Designing an antibody Fv against an archaeal MIP18 family-like protein

A tyrosine in a proline-rich surface loop is the landmark of this site on the target, an archaeal MIP18 family-like domain-containing protein. All structures and outcomes here are computed predictions about the interface, not measurements.

Target sequence: MTTLEDEVFSRLRSIRDPVSGAPAIPLLLTVNVQDLGDGLVRIVISPRDPYSPTLLSYAEAVKSVALKVAGVKKILIECRNHVMADLINMRLNQGP

Starting Fv: VH: EVKLQESGPGLVAPSQSLSITCTVSGFSLTSYFVNWVRQPPGKGLEWLGMISKDGNSFYNSALKSRLSISKDNSKSQVFLKMNSLQTDDTARYYCARVEGKSGPPSMDYWGQGTSVTVSS VL: DIELTQSPASLAVSLGQRATISCRASKSLLLFGDYLLFWYQQKPGQPPKLLIYLASNRASGVPDRFWGSGSGTDFTLNIHPVEEEDAATYYCQHHYSSPLTFGAGTKLEIK

Modelled complex:
Amino acid sequence: MTTLEDEVFSRLRSIRDPVSGAPAIPLLLTVNVQDLGDGLVRIVISPRDPYSPTLLSYAEAVKSVALKVAGVKKILIECRNHVMADLINMRLNQGP
Amino acid sequence: EVKLQESGPGLVAPSQSLSITCTVSGFSLTSYFVNWVRQPPGKGLEWLGMISKDGNSFYNSALKSRLSISKDNSKSQVFLKMNSLQTDDTARYYCARVEGKSGPPSMDYWGQGTSVTVSS
Amino acid sequence: DIELTQSPASLAVSLGQRATISCRASKSLLLFGDYLLFWYQQKPGQPPKLLIYLASNRASGVPDRFWGSGSGTDFTLNIHPVEEEDAATYYCQHHYSSPLTFGAGTKLEIK
């Protein structure tokens, strides 16, 4: 019944805006989760504000939370629709 | 050589719709965001919205209900449509490239702009 | 919305002197160690031209006599020495968050 994609997405909904306490997904950003098999999961993030000053911080939280899900071995993460996406993606993909 | 050029109708009656085309060369629309900015005669600049390299559009909330931004990557064209024009929509309309690929974002290249007058 | 307040609204400067234009933001523009504040020059009948990005960096082809400074909420554009071709309106602008906003402009005249 529950797929790895569903499990990851469910866990990501726990991420909150620390100021308002409201769910960050979908209010501040949207995510698409794709299971590529063998523990490899791809996550694409898109902010509601293409200039969002907080996108990197939320993307780091997404990566961290997703890696804790049982069955996940590696995250491929990509931010889109942000004017600094290339810089943000470089920082997100520096480590394992 | 990076170039942007706007073309539009010039004169539009109130309550009608505006359509402007921004034609670009020297770069790919799949690699850069494009902003739309307008300037009423003798006044300052107002950001209207943008389209991402992935084709998603974002708008100034004050104008969102009247604006539509889209593009055709294969034709190197970005489109601005605005509905329900009023006389205070009279302005020069610009498209501008957003440079963020090799550094922090800026509007580094602008078109010449196209003048739009809303008058009966 | 972030408000950018430019001063003065107009400025008349003699050839060879220094022009100083101020821009104050309603909140800090600091992000990732950079101030997301930009300066544009606009001559009559022309589109705006990028002069300064990230508060203090000259855009490609901009002469050394233009320089920007500032931090937090307070920024300046300096032109020294002022030349005849510098007669224009200058705008500050931010990329910190949507909506993007511009200052009201400062008109520089050569006297």
């Amino acid at each position: 019944m529950t797929t790895l994609e569903d499990e990851v997405f469910s866990r990501l909904r726990s991420i909150r805006d620390p100021v308002s306490g409201a769910p960050a997904i979908p209010l501040l950003l949207t995510v698409n989760v794709q299971d590529l098999g063998d523990g490899l999961v791809r996550i694409v993030i898109s902010p509601r504000d293409p200039y969002s000053p907080t996108l990197l911080s939320y993307a780091e939280a997404v990566k961290s939370v997703a890696l804790k899900v049982a069955g996940v071995k590696k995250i491929l993460i990509e931010c889109r629709n942000h004017v600094m996406a290339d810089l943000i993606n470089m920082r997100l993909n520096q480590g394992p | 050589e990076v170039k942007l050029q706007e073309s539009g109708p010039g004169l539009v009656a109130p309550s009608q719709s505006l359509s402007i085309t921004c034609t670009v060369s020297g770069f790919s629309l799949t690699s850069y965001f494009v902003n739309w900015v307008r300037q009423p005669p003798g006044k300052g600049l107002e950001w209207l919205g943008m389209i991402s390299k992935d084709g998603n559009s974002f708008y100034n909330s004050a104008l969102k209900s009247r604006l539509s931004i889209s593009k055709d990557n294969s034709k190197s064209q970005v489109f601005l449509k605005m509905n329900s024009l009023q006389t205070d929509d009279t302005a020069r309309y610009y498209c501008a490239r957003v440079e963020g690929k090799s550094g922090p974002p800026s509007m580094d290249y602008w078109g010449q702009g196209t003048s739009v007058t809303v008058s009966s | 919305d972030i408000e950018l307040t430019q001063s003065p609204a107009s400025l008349a400067v003699s050839l060879g002197q220094r022009a100083t234009i101020s821009c104050r933001a309603s909140k800090s523009l600091l992000l990732f160690g950079d101030y997301l504040l930009f300066w544009y020059q606009q001559k009559p009948g022309q589109p705006p031209k990028l002069l300064i990005y990230l508060a203090s960096n000259r855009a490609s082809g901009v002469p050394d006599r233009f320089w920007g400074s500032g931090s937090g909420t307070d920024f300046t554009l300096n032109i020294h020495p002022v030349e005849e071709e510098d007669a224009a309106t200058y705008y500050c602008q931010h990329h910190y968050s949507s909506p993007l906003t511009f200052g009201a402009g400062t008109k520089l005249e050569i006297k």

Numbering is sequential along each chain; binder residues are marked VH or VL, and unmarked residues are the target's. The tyrosine, Y51, initially lies among VH N35, VH M50, VL H95 and VL L100. Another target loop, R80 to M84, faces mainly VH. Each step makes one replacement in the incumbent, the best design so far.

1. Would VH D54E, in CDR-H2, give a better binder than the starting design? Yes, a far better one is predicted. The aspartate only grazes R80 and N81, whereas glutamate rests against both and hydrogen-bonds to the N81 backbone. The charge is unchanged, so the gain probably comes from the extra methylene, which brings the side chain within reach of the loop. This variant becomes the incumbent.

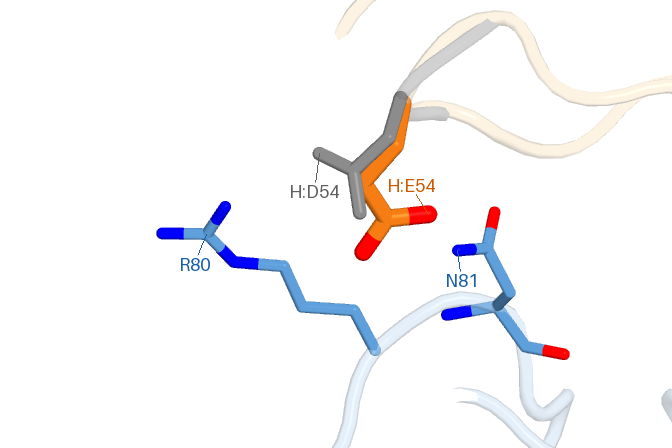
VH D54E beside R80 and N81, with the old side chain gray, the new one orange and target residues blue. The close-ups each come from a single predicted structure, whose polar contacts are dashed; a bond that most other predictions lack is treated as absent in the text.

2. Does VH V98R, in CDR-H3, compromise recognition of the target? Yes, predicted recognition suffers severely. Valine makes a nonpolar contact with V83, and with arginine the complex cannot be modelled reliably. A long, charged side chain plausibly finds neither room nor a partner beside this hydrophobic residue. Valine stays.

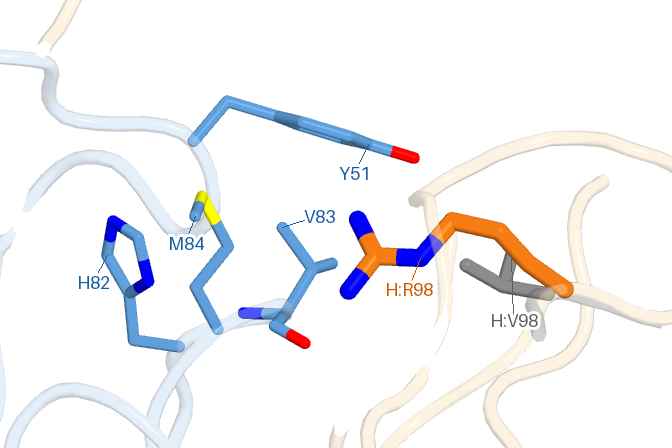
VH V98R overlaid on the earlier design's pose, with Y51, H82, V83 and M84.

3. Would the VL H95R variant, altered in CDR-L3, be predicted to bind less well than the incumbent? Yes, much weaker binding is predicted. Histidine lies against Y51, while the arginine variant has no dependable placement on the target. Its contacts are therefore unknown, but the space around the tyrosine may be too confined for arginine's length and charge. The replacement is dropped.

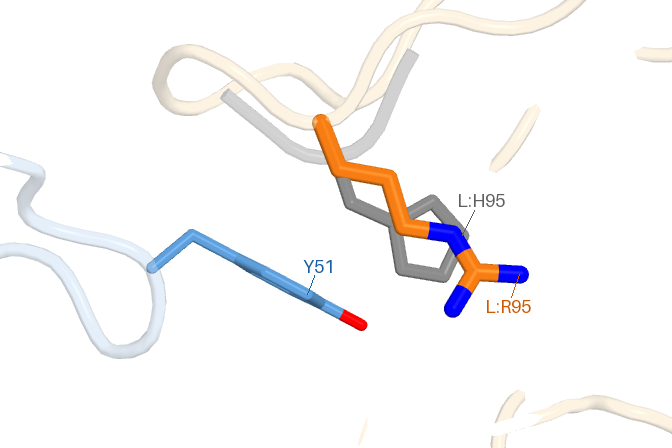
VL H95R superimposed on the earlier design's pose, next to Y51.

4. Would ordering VL S98P, in CDR-L3, give a better binder? No, a worse one is predicted. Serine hydrogen-bonds to D49 through both backbone and side chain. Proline, with neither an amide hydrogen nor a hydroxyl, leans on P50 and Y51 instead. Y51 gains contact with VH P105 and trades its hydrogen bond with VH N35 for one with VL H95, while VH F58 loses R48. The new contacts apparently cannot repay the loss at D49, and serine remains.

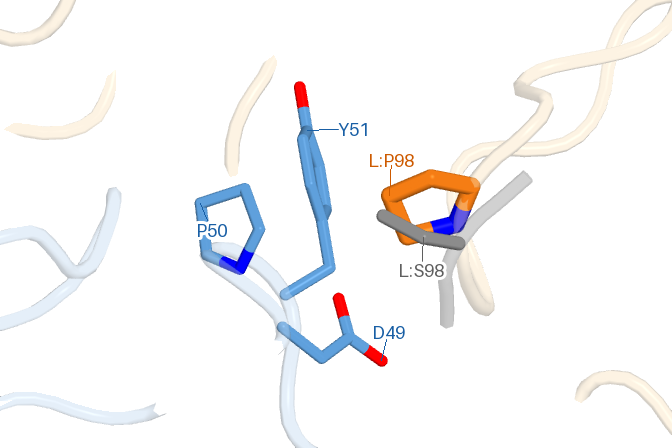
VL S98P with D49, P50 and Y51.

5. Does VH N35F, in CDR-H1, compromise recognition? No, modelled recognition is essentially unaffected. Asparagine's hydrogen bond to Y51 disappears and phenylalanine makes no lasting target contact, although VH P105 now meets Y51. Either that bond is worth little or the new packing offsets its loss. The incumbent keeps its asparagine.

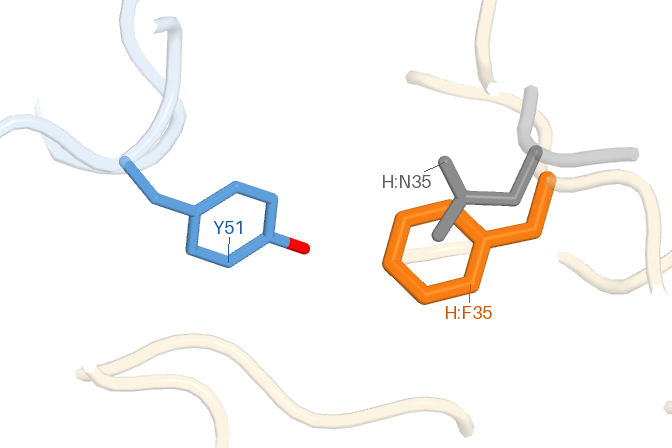
VH N35F near Y51.

6. Should the VH F58M variant, altered in CDR-H2, be expected to bind less well? Yes, far weaker binding is expected. The phenyl ring spans R48, P50 and N81, whereas methionine touches D49 and P50. Elsewhere, VH S52 stops packing against N81 and VL S98 loses its hydrogen bonds to D49. This suggests that the ring bridges the two target loops in a way a flexible chain cannot reproduce. Phenylalanine is retained.

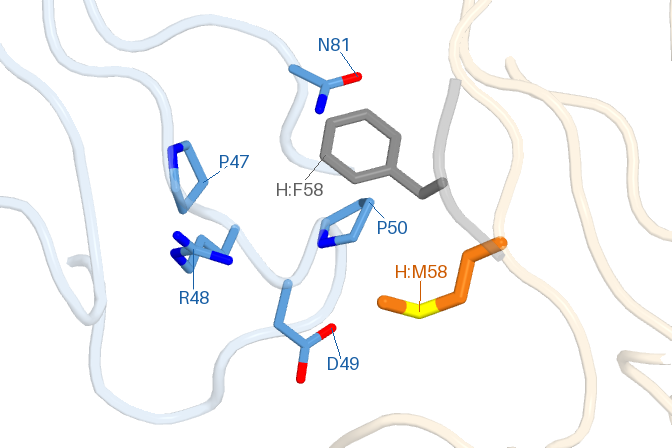
VH F58M among P47, R48, D49, P50 and N81.

7. Would VH F33N, in CDR-H1, deliver a better binder than the incumbent? No, the prediction is a far worse one. Phenylalanine covers N81, H82 and V83, and the asparagine variant yields no trustworthy bound arrangement. A small polar amide presumably cannot supply the broad nonpolar face on which this stretch of loop rests. The incumbent stands.

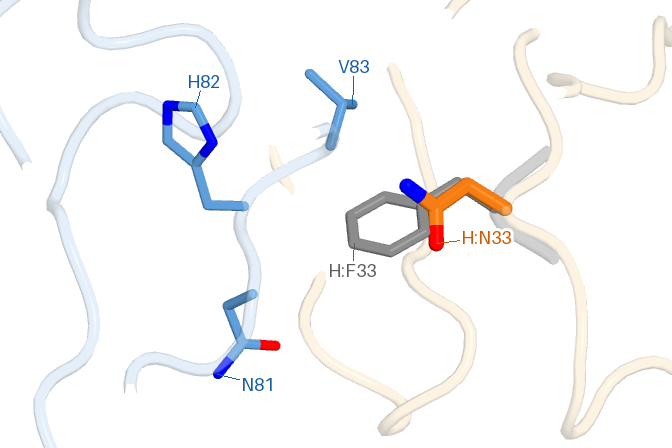
VH F33N laid onto the earlier design's pose, with N81, H82 and V83.

8. Does VH N56L, in CDR-H2, impair recognition? No, predicted recognition is about the same. In the incumbent this asparagine sits against N81, and leucine does likewise. The two are similar in size and branching, so occupying the space may matter more here than polarity. The replacement is not carried forward.

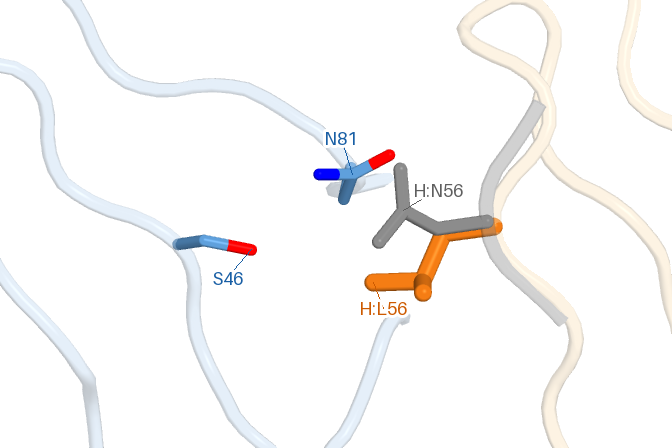
VH N56L with S46 and N81.

9. Is weaker binding expected from VL F32I, in CDR-L1? No, comparable binding is predicted. Phenylalanine contacts L56 and M84, while isoleucine merely brushes R91, and VH F58 also slips away from R48. The contacts do not explain why these losses cost so little. The incumbent is unchanged.

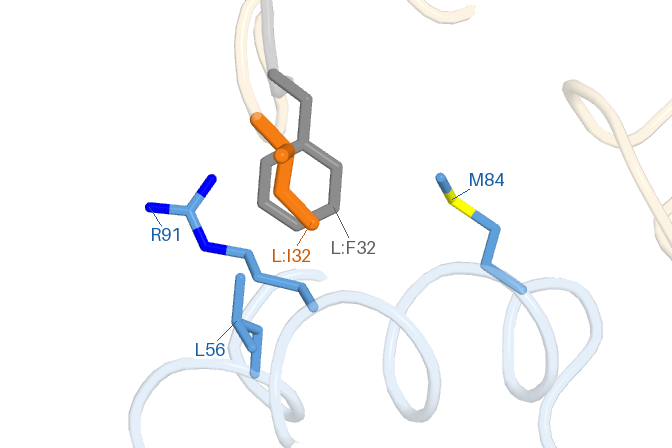
VL F32I with L56, M84 and R91.

10. Would ordering VH P104Y, in CDR-H3, give a better binder? Yes, a better one is predicted. Neither proline nor tyrosine holds a consistent contact with the target, but VL F32 now reaches the helical residues L87 and I88. The benefit seems indirect: exchanging a rigid proline for tyrosine may let the neighbouring loops settle closer to this hydrophobic patch. The new incumbent carries both VH D54E and VH P104Y.

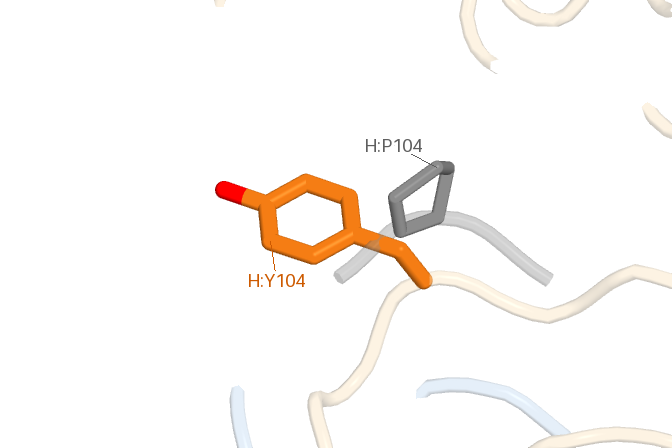
VH P104Y, with no target residue near enough to be drawn.

11. Does VH F58D, in CDR-H2, compromise recognition? Yes, computed recognition is badly compromised. Where the ring lies across R48, P50 and N81, aspartate leaves no convincing model of the complex. An acid near R48 might look attractive, but it is short, offers little surface for P50 and could be repelled by D49. The replacement is discarded.

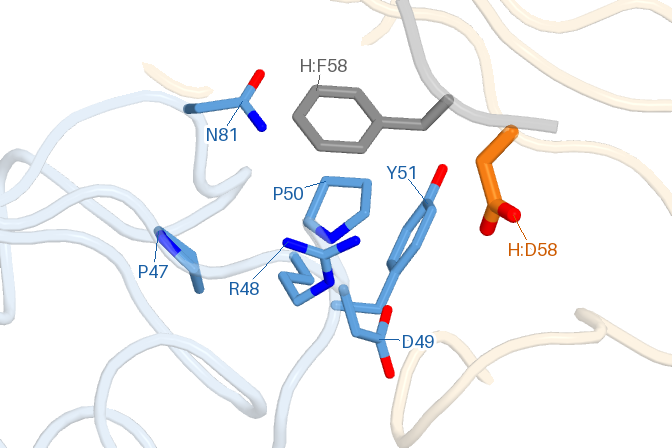
VH F58D with the target stretch P47 to Y51, and N81.

12. Is the VL S98K variant, altered in CDR-L3, expected to bind less well? Yes, weaker binding is predicted. Lysine keeps the backbone hydrogen bond to D49 and lies alongside it, but the side-chain bond is gone and no salt bridge replaces it. VH Y104 picks up M84 and L87, while VL S97 loses P53. Since proline also fares worse here, the small hydroxyl looks like the feature that suits D49. Serine stays.

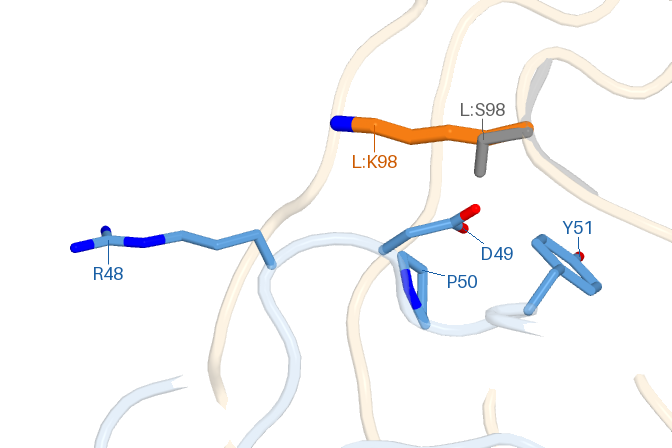
VL S98K beside R48, D49, P50 and Y51.

13. Would VH F33Y, in CDR-H1, make a better binder than the incumbent? No, it is modelled as a worse one. Tyrosine preserves the packing with N81, H82 and V83 and adds hydrogen bonds to the N81 and H82 backbone, while VH Y104 gains M84 and L87. These contacts do not account for the decline. Possibly, burying the hydroxyl costs more than its bonds return. The incumbent keeps phenylalanine.

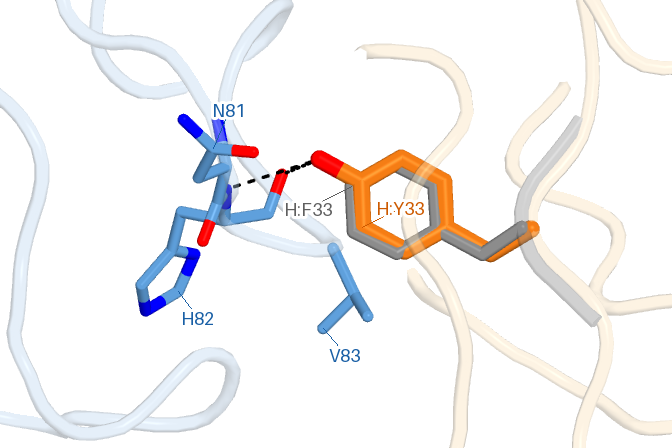
VH F33Y with N81, H82 and V83.

14. Does VH F58Y, in CDR-H2, harm recognition? Yes, predicted recognition declines. Tyrosine holds on to P50 but gives up R48 and N81, although VH Y104 gains L87. The setback is milder than with methionine or aspartate, which suggests that an aromatic ring does part of the job while the added hydroxyl disturbs its seating. The replacement is not kept.

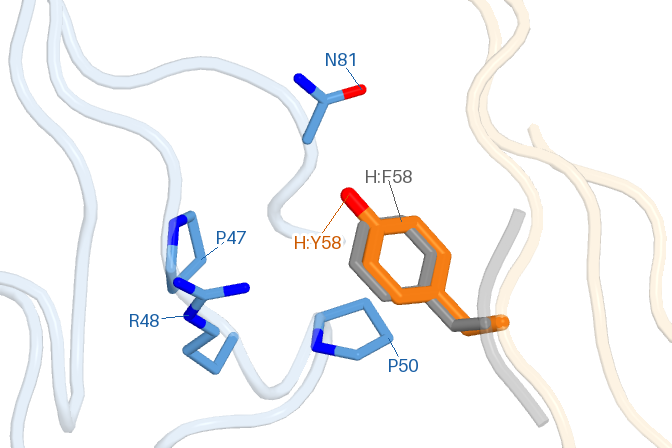
VH F58Y among P47, R48, P50 and N81.

15. Would the VL H95S variant, altered in CDR-L3, be predicted to bind less well? No; better binding is expected. Serine touches Y51 as histidine does, and VH V98 regains a contact with V83 that the incumbent lacks. Given the result with arginine, a smaller, neutral side chain may ease crowding around the tyrosine and let the surfaces close. This replacement is adopted.

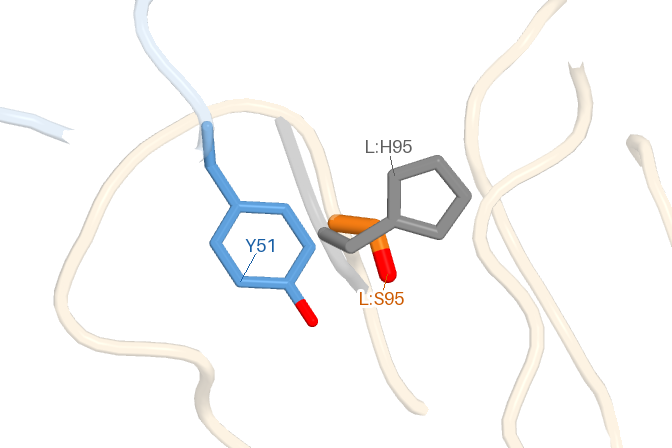
VL H95S next to Y51.

The best design overall combines VH D54E, VH P104Y and VL H95S. It is predicted to bind far better than the starting Fv, and its interface is modelled with confidence.

Final Fv: VH: EVKLQESGPGLVAPSQSLSITCTVSGFSLTSYFVNWVRQPPGKGLEWLGMISKEGNSFYNSALKSRLSISKDNSKSQVFLKMNSLQTDDTARYYCARVEGKSGYPSMDYWGQGTSVTVSS VL: DIELTQSPASLAVSLGQRATISCRASKSLLLFGDYLLFWYQQKPGQPPKLLIYLASNRASGVPDRFWGSGSGTDFTLNIHPVEEEDAATYYCQHSYSSPLTFGAGTKLEIK

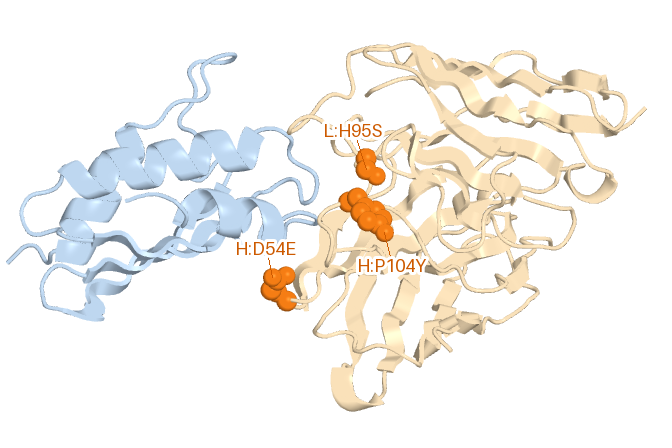
The whole final complex, with the target pale blue, the binder pale orange and side chains that differ from the start as orange spheres.

The predictions favor a binder that holds both target loops with closely fitted side chains. Phenylalanine is preferred at VH 33, over N81 to V83, and at VH 58, across R48, P50 and N81; even tyrosine falls short at both. They also favor glutamate's reach at VH 54 for the N81 backbone, serine at VL 98 for hydrogen bonds to D49, a small residue at VL 95 beside Y51, and a compact nonpolar one at VH 98 against V83. Tyrosine at VH 104 helps, apparently indirectly.

VH 35, VH 56 and VL 32 each tolerate the one hydrophobic replacement tried, without benefit. The predictions argue against arginine at VH 98 or VL 95, proline or lysine at VL 98, and removal of the ring at VH 33 or VH 58. They also caution against judging a replacement by its new hydrogen bonds alone.